# Nanobody design against a DUF4186 domain-containing protein

The target is a DUF4186 domain-containing protein from Bacillota.

Target sequence: MPKKYMKDFENQQWDSSAIDGVILDLSNMEKVCTYEQIIDLYAYCLVHELSFHIQSLPAQLIKDKKLWNIPEEKRKEQAQRAQLELVFPIERSFSTWNDLKQSAFRSSFHLNKKLIAYARKKGMETLMAHALLLLEPRLFVPVLKNDGKQTPMKGHPVFVAQHATATCCRGCLEKWHHVPKERKLTAKEKQEVLMLQKEWIEKELERI

Starting nanobody, numbered sequentially along the chain: EVQLVESGGGLVQAGGSLRLSCVASGILFFDLTTAWYRQPPGNERDWVATITLDVDEYADSVKGRFTVSRDNAKNTLYLQMNSLEPEDTATYYCWDHLYDIWGQGTLVTVSS

Backbone model:
């Protein structure tokens, strides 16, 4: 197995062809870390098919505009609870693109000209970071009272992708992808959601 | 407790400008889908503008004249209204899609 290597966010520009993954260890980081920095690296790894694992969170993390002080004995546990692991190669268990194409409803979703321009300007890494941020309060929670209404029908490329890939609500996840309602998604299930949306957006961008 | 509070309404002459603000407490606007709606006197609420991250959308009646924006450091949503017309007279509401919560509204009156 190739060795995975990481120090902190400031180390270097990475050549994704030279490594197989990232093990992020922030236990000795002296600078304040933001949750957005972690998400950006996760999204980079998702797009470049690099495995990703957080070994330890930092002593200080900014999340939701708040500074969190994380005691040393909790940093590894809290990293695991974040469920931001990526595994490549991955054995896919969600419905395939060919299966989704059988639905007239799912096949009807497309990015309009404005959203195509937006997606090209932002790039897939930024779009996948957006996806994680948008999905965390919507899809990646165990229960929502208004399941089936939490994802807008348009607006952001990720929302359109969610409807096209049946990753728009917990009911759709259960029906199409066999993810039980009433529990949190696993890290693998989150990865499969994001990969399916990324692949759909990529197809939409190639058509134009 | 989650609350949305609008401000910045008032009386303005046609052709003028106003900037509405919506300050959130108990939630952060950053990754939310939030919108401005307006309710003309005696009428139903009409959609005005929506923003998700940095993607904005507008009703045809306000496109080119109104701009929605967000200041994440201040947790504040804005609606910049230019070239105001008497037909823009309404109570303007801030709304969040995820939590399905409304502000109290701020009255804009555009006189001819």

All structures and outcomes here come from computational prediction, and none has been measured in an assay.

## CDR2 near target K114 and Y118

The first trial is V55L+E57D. Binder V55 rests on target Y118, while E57 only grazes target K114, K154 and G155. The variant is predicted to bind much more avidly than the starting design and becomes the parent, the design that further swaps build on. L55 keeps Y118 and also reaches target H156, and D57 stays loosely beside K114. The longer leucine may fill the space better, but the two swaps share the credit.

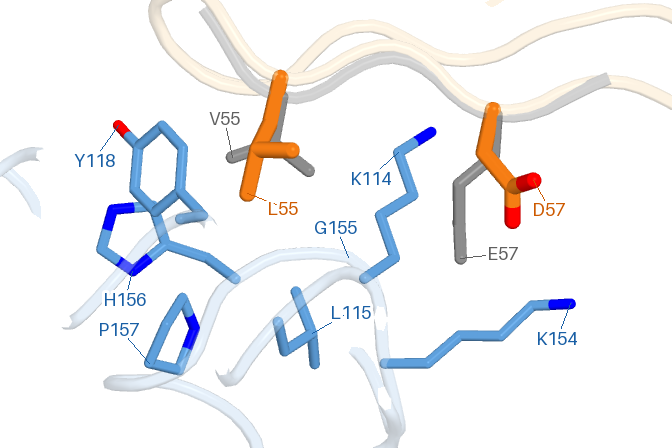
V55L+E57D near target K114, Y118 and H156, with old side chains in gray, new ones in orange and target residues in blue. In every panel, a dashed line is a polar contact in that particular model; some don't hold up in repeat predictions, and the text doesn't count them.

Next comes D54A+L98F. Binder D54 hydrogen-bonds to target Y118 and forms a salt bridge with K122, while L98, in CDR3, lies against target P137 and R138. The result is predicted to be a far looser binder than the parent. No reliable binding pose emerges. Alanine can make neither of the aspartate's polar bonds, which is a likely cause, though the phenylalanine may also contribute.

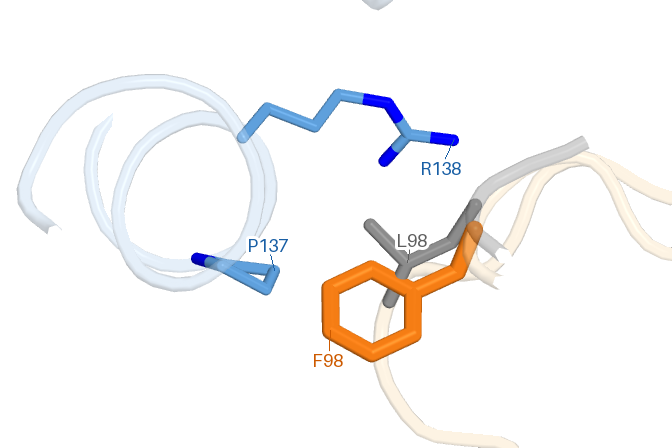
L98F overlaid on the parent's pose, beside target P137 and R138.

D54E changes only the aspartate that links target Y118 and K122. Predicted binding is greatly diminished. E54 still forms the salt bridge and touches both residues, but the hydrogen bond to Y118 is gone. Charge alone appears insufficient here: the extra methylene probably carries the carboxylate past the spot where it can serve both partners.

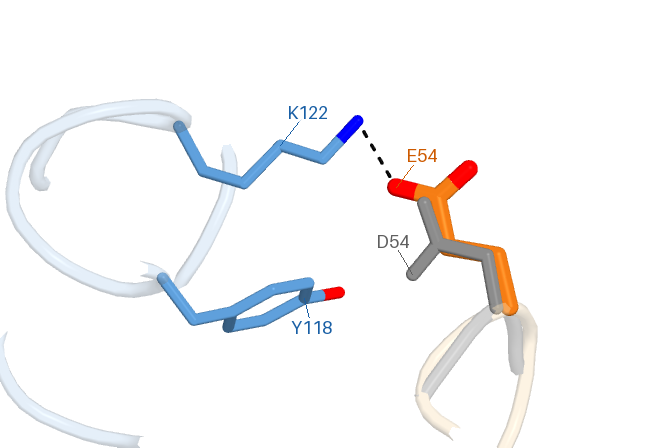
D54E with target Y118 and K122.

L32T+D54W pairs another swap of that aspartate with one at binder L32, a CDR1 residue in faint contact with target R138. The modelled interface is much less stable than the parent's, and the nanobody has no dependable placement. A bulky, uncharged tryptophan cannot form the salt bridge and may crowd the site, although its effect cannot be separated from that of L32T.

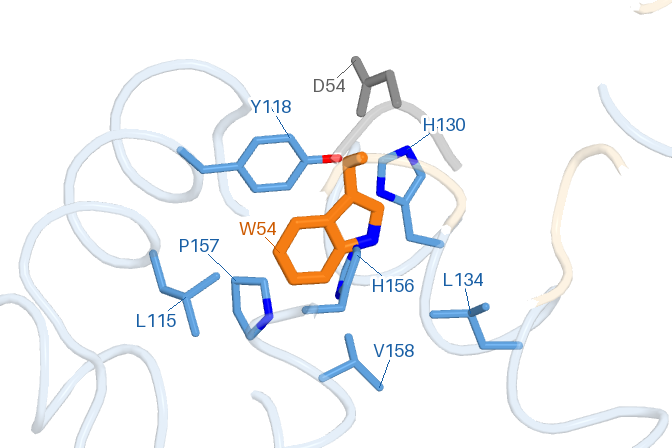
D54W overlaid on the parent's pose, among target residues including L115, Y118, H130 and H156.

D57K reverses the charge of a binder residue that just brushes target K114. This variant is expected to bind far less avidly than the parent. Its pose is too uncertain to read contacts from. With target K114 and K154 nearby, repulsion between lysines is a reasonable explanation, and it suggests that even a lightly touching residue must suit the local charge.

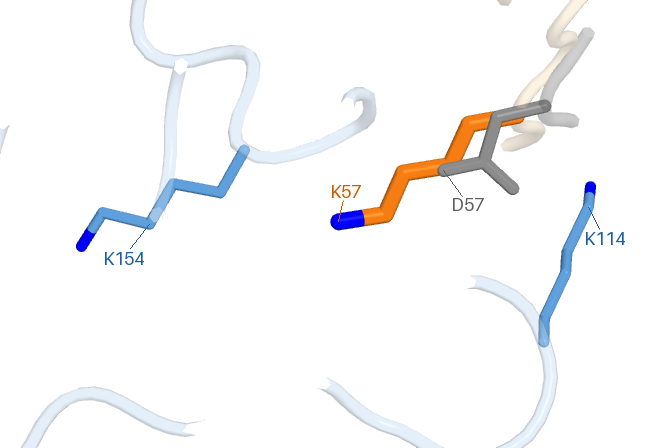
D57K near target K114 and K154.

## CDR3 and the target loops around R138 and P152

In L55E+H97Y, the outgoing binder residues are L55, which sits against target Y118 and H156, and H97, which sits against target Q150 and P152. The prediction is for a much looser binder than the parent, with no well-defined complex. Putting a carboxylate between two rings, next to several binder aspartates, could be costly, but this trial alone cannot say which swap is responsible.

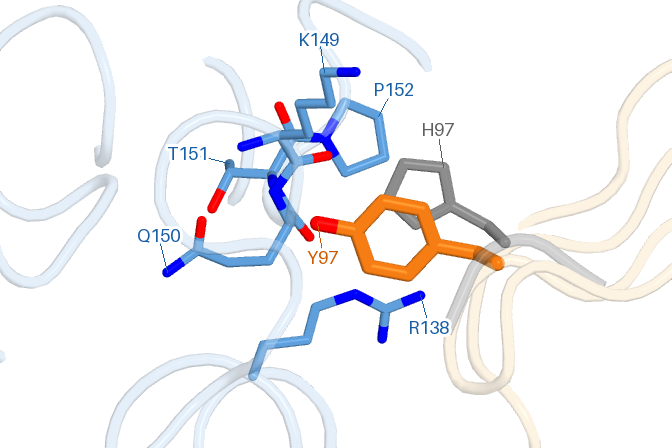
H97Y overlaid on the parent's pose, near target R138, Q150 and P152.

H97Y+L98K again replaces the histidine at target Q150 and P152, this time along with the leucine at target P137 and R138. Predicted binding is enhanced, and both swaps pass into the new parent. Y97 hydrogen-bonds to the backbone of target L134 and contacts L134, R138, P152 and F159. K98 retains P137 and adds a salt bridge to target D64.

Elsewhere, binder D100 gains a salt bridge to R138, while binder T33 loses its hydrogen bond to R138, and binder N72 and N75 lose theirs to target K65. Either swap could drive the gain. Since tyrosine is accommodated here, L55E becomes the likelier culprit in the previous trial.

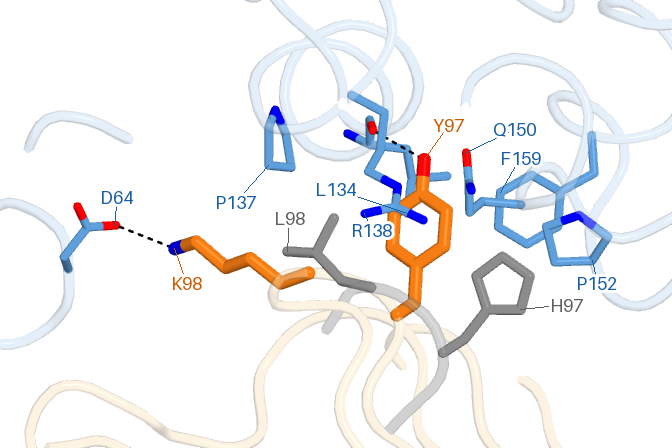
H97Y+L98K with target D64, L134, P137, R138, P152 and F159.

D100G removes the binder side chain that lies against target R138 and pairs with its charge. The interface is computed to be much less stable than the parent's. G100 makes only a glancing contact with target N146. Losing the arginine's partner is the simplest explanation, and glycine may also leave CDR3 more flexible.

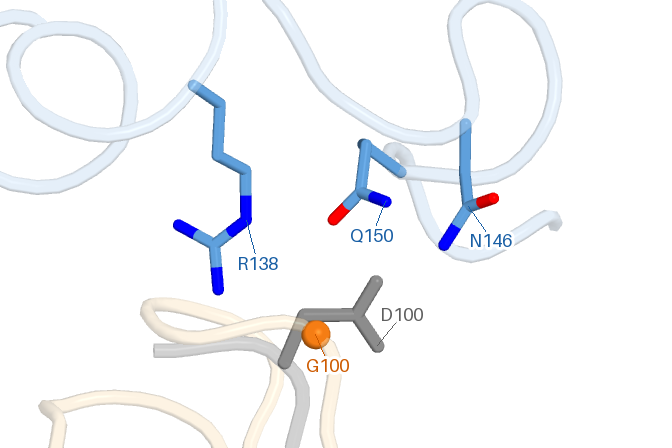
D100G near target R138, N146 and Q150.

## CDR1 and CDR2 along the target helix at H130 to L134

L32Y replaces a binder leucine that now nestles against target L133 and L134. The variant is predicted to bind less avidly than the parent. Y32 keeps L133 but no longer meets L134. A flat ring with a polar tip probably fits this aliphatic surface less well than a branched leucine.

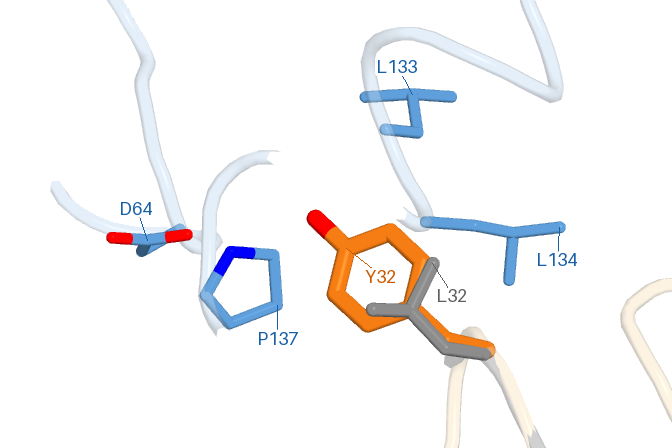
L32Y near target D64, L133, L134 and P137.

The next swap is L53F, at a binder leucine whose contact in the parent is target H130. The result is modelled as a tighter binder and becomes the parent. F53 covers H130, L133 and L134, although neighbouring binder T52 lets go of target F159. The larger ring plausibly buries more of the helix's hydrophobic face.

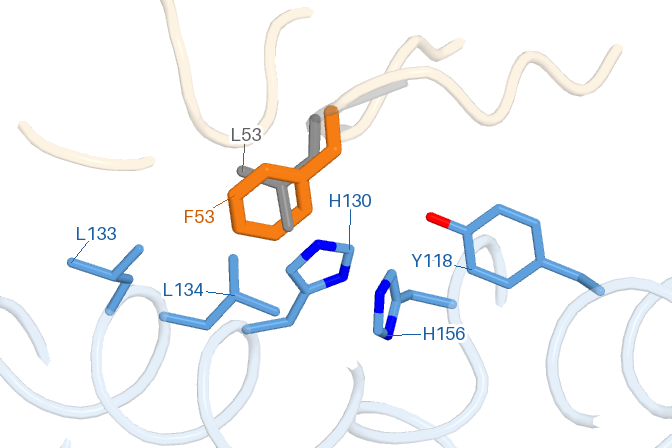
L53F with target Y118, H130, L133, L134 and H156.

F53S+D54H alters adjacent binder residues: the phenylalanine on target H130, L133 and L134, and the aspartate bonded to target Y118 and K122. Predicted binding is sharply diminished, and no trustworthy pose is found. Serine gives up the hydrophobic cover and histidine the negative charge, so either could account for the loss.

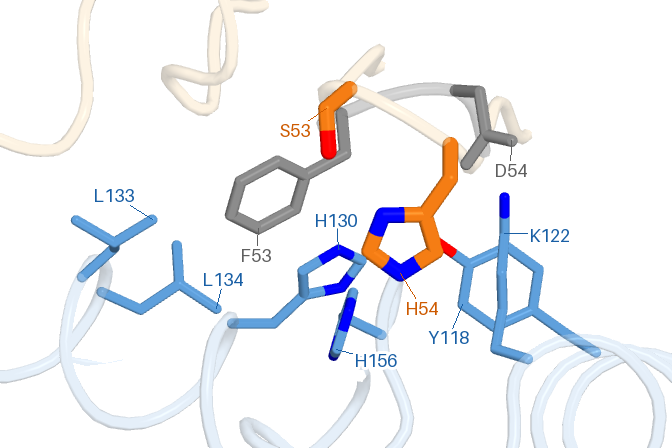
F53S+D54H overlaid on the parent's pose, near target Y118, K122, H130, L133 and L134.

In F29L+T52F, binder F29 starts out skimming target K65, and T52 starts out against target L134 and H156. The interface is predicted to be far less stable than the parent's. L29 has no persistent target contact, F52 meets H156 and F159, and binder L32 comes away from target L133 and L134. A large ring at 52 may wedge CDR1 off the helix, though F29L could also be involved.

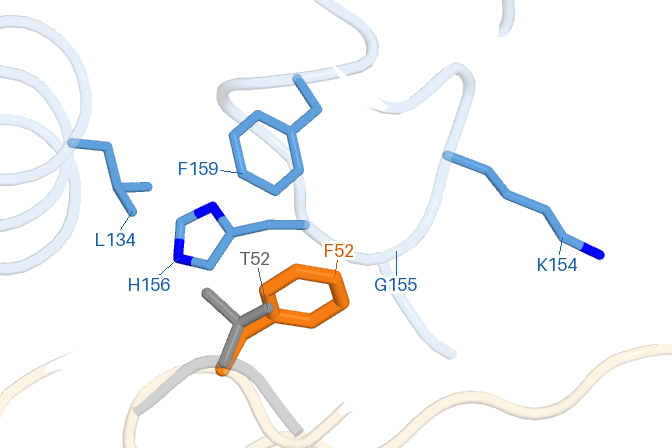
T52F among target L134, K154, G155, H156 and F159.

T33N changes a binder threonine that makes only marginal contact with target L134 and F159. This variant is expected to bind more avidly than the parent and takes its place. N33 settles against F159, and binder T52 gains a hydrogen bond to the backbone of target G155. Binder L32 and T52 both lose L134, and L55 loses target H156. The benefit may come from a small reseating of the loops, but these mixed changes do not fully explain it.

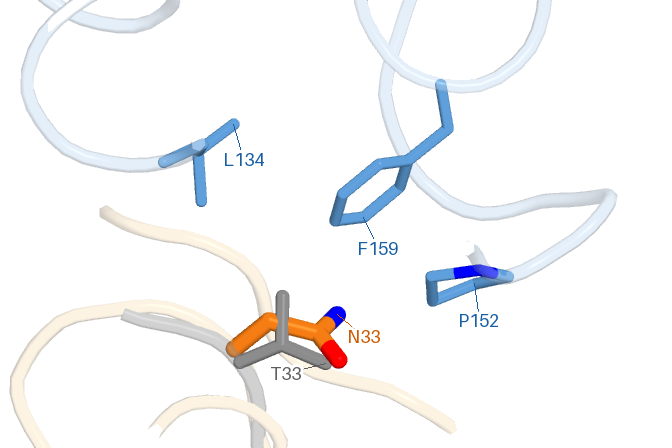
T33N with target L134, P152 and F159.

F53L restores the original leucine at a binder position that now spans target H130, L133, L134 and H156. The resulting nanobody is predicted to be a much looser binder than the parent. L53 holds H130 and L134 but misses L133 and H156, and new contacts from binder F29 and T52 do not compensate. Together with L53F, this suggests that the site rewards the breadth of the aromatic ring.

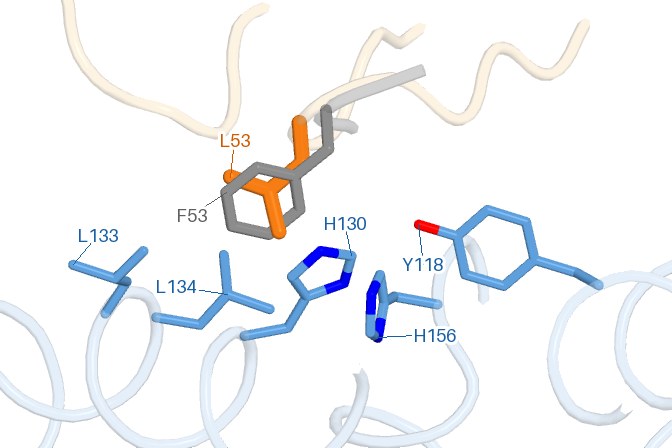
F53L with target Y118, H130, L133, L134 and H156.

T52S+F53M replaces that same phenylalanine along with binder T52, which hydrogen-bonds to the backbone of target G155 and leans on H156. Predicted binding is strongly diminished, and the complex has no credible arrangement. Serine keeps a hydroxyl but drops a methyl group, and methionine is hydrophobic but flexible. Loss of the ring would fit the other results at 53, although neither swap is tested alone.

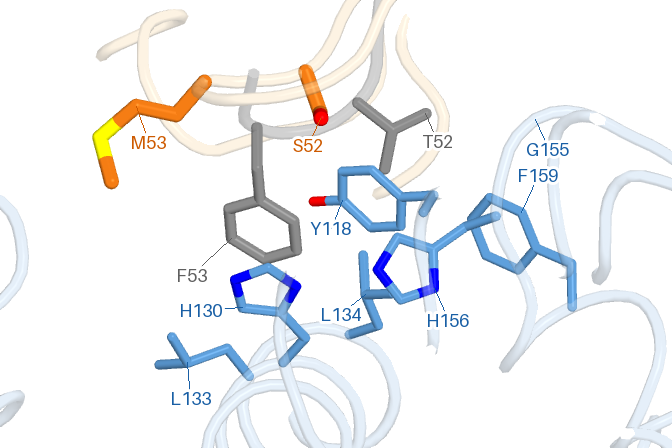
T52S+F53M overlaid on the parent's pose, near target H130, L133, L134, G155 and H156.

## The whole interface

The best design overall is the parent produced by T33N, carrying T33N+L53F+V55L+E57D+H97Y+L98K. It is predicted to bind far more strongly than the starting nanobody, and its interface is modelled with confidence.

Final sequence: EVQLVESGGGLVQAGGSLRLSCVASGILFFDLNTAWYRQPPGNERDWVATITFDLDDYADSVKGRFTVSRDNAKNTLYLQMNSLEPEDTATYYCWDYKYDIWGQGTLVTVSS

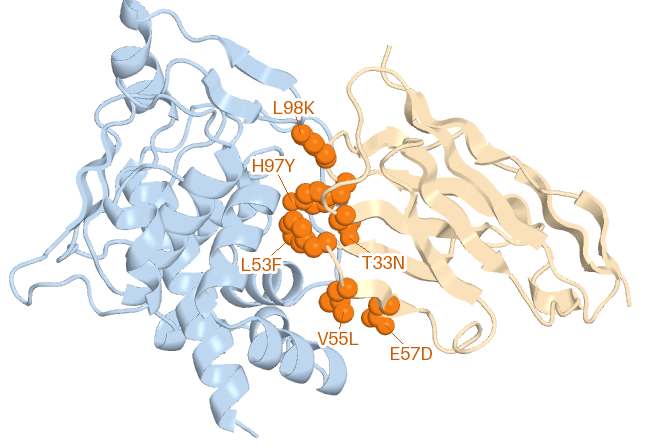
The whole final complex, with the target in pale blue, the binder in pale orange and side chains that differ from the start as orange spheres.

In CDR2, the predictions favor phenylalanine at binder position 53 to cover target H130, L133, L134 and H156, and aspartate at 54 to engage both Y118 and K122. They also favor an acidic residue at 57, where aspartate ends up in a salt bridge with target K114. Threonine at 52 and leucine at 55, beside target G155 and Y118 respectively, complete this patch, though they are only ever changed alongside other swaps.

In CDR1, the predictions favor leucine at 32 against target L133 and asparagine at 33 against F159. In CDR3, they favor aspartate at 100 beside target R138 and, as a pair, tyrosine at 97 reaching the L134 backbone and lysine at 98 meeting D64.

The clearest things to avoid, by the same predictions, are a positive charge at binder 57, glycine at 100, tyrosine at 32, and the seemingly conservative swaps F53L and D54E. Evidence from paired swaps also cautions against a bulky ring at 52, loss of the acid at 54 and an acid at 55.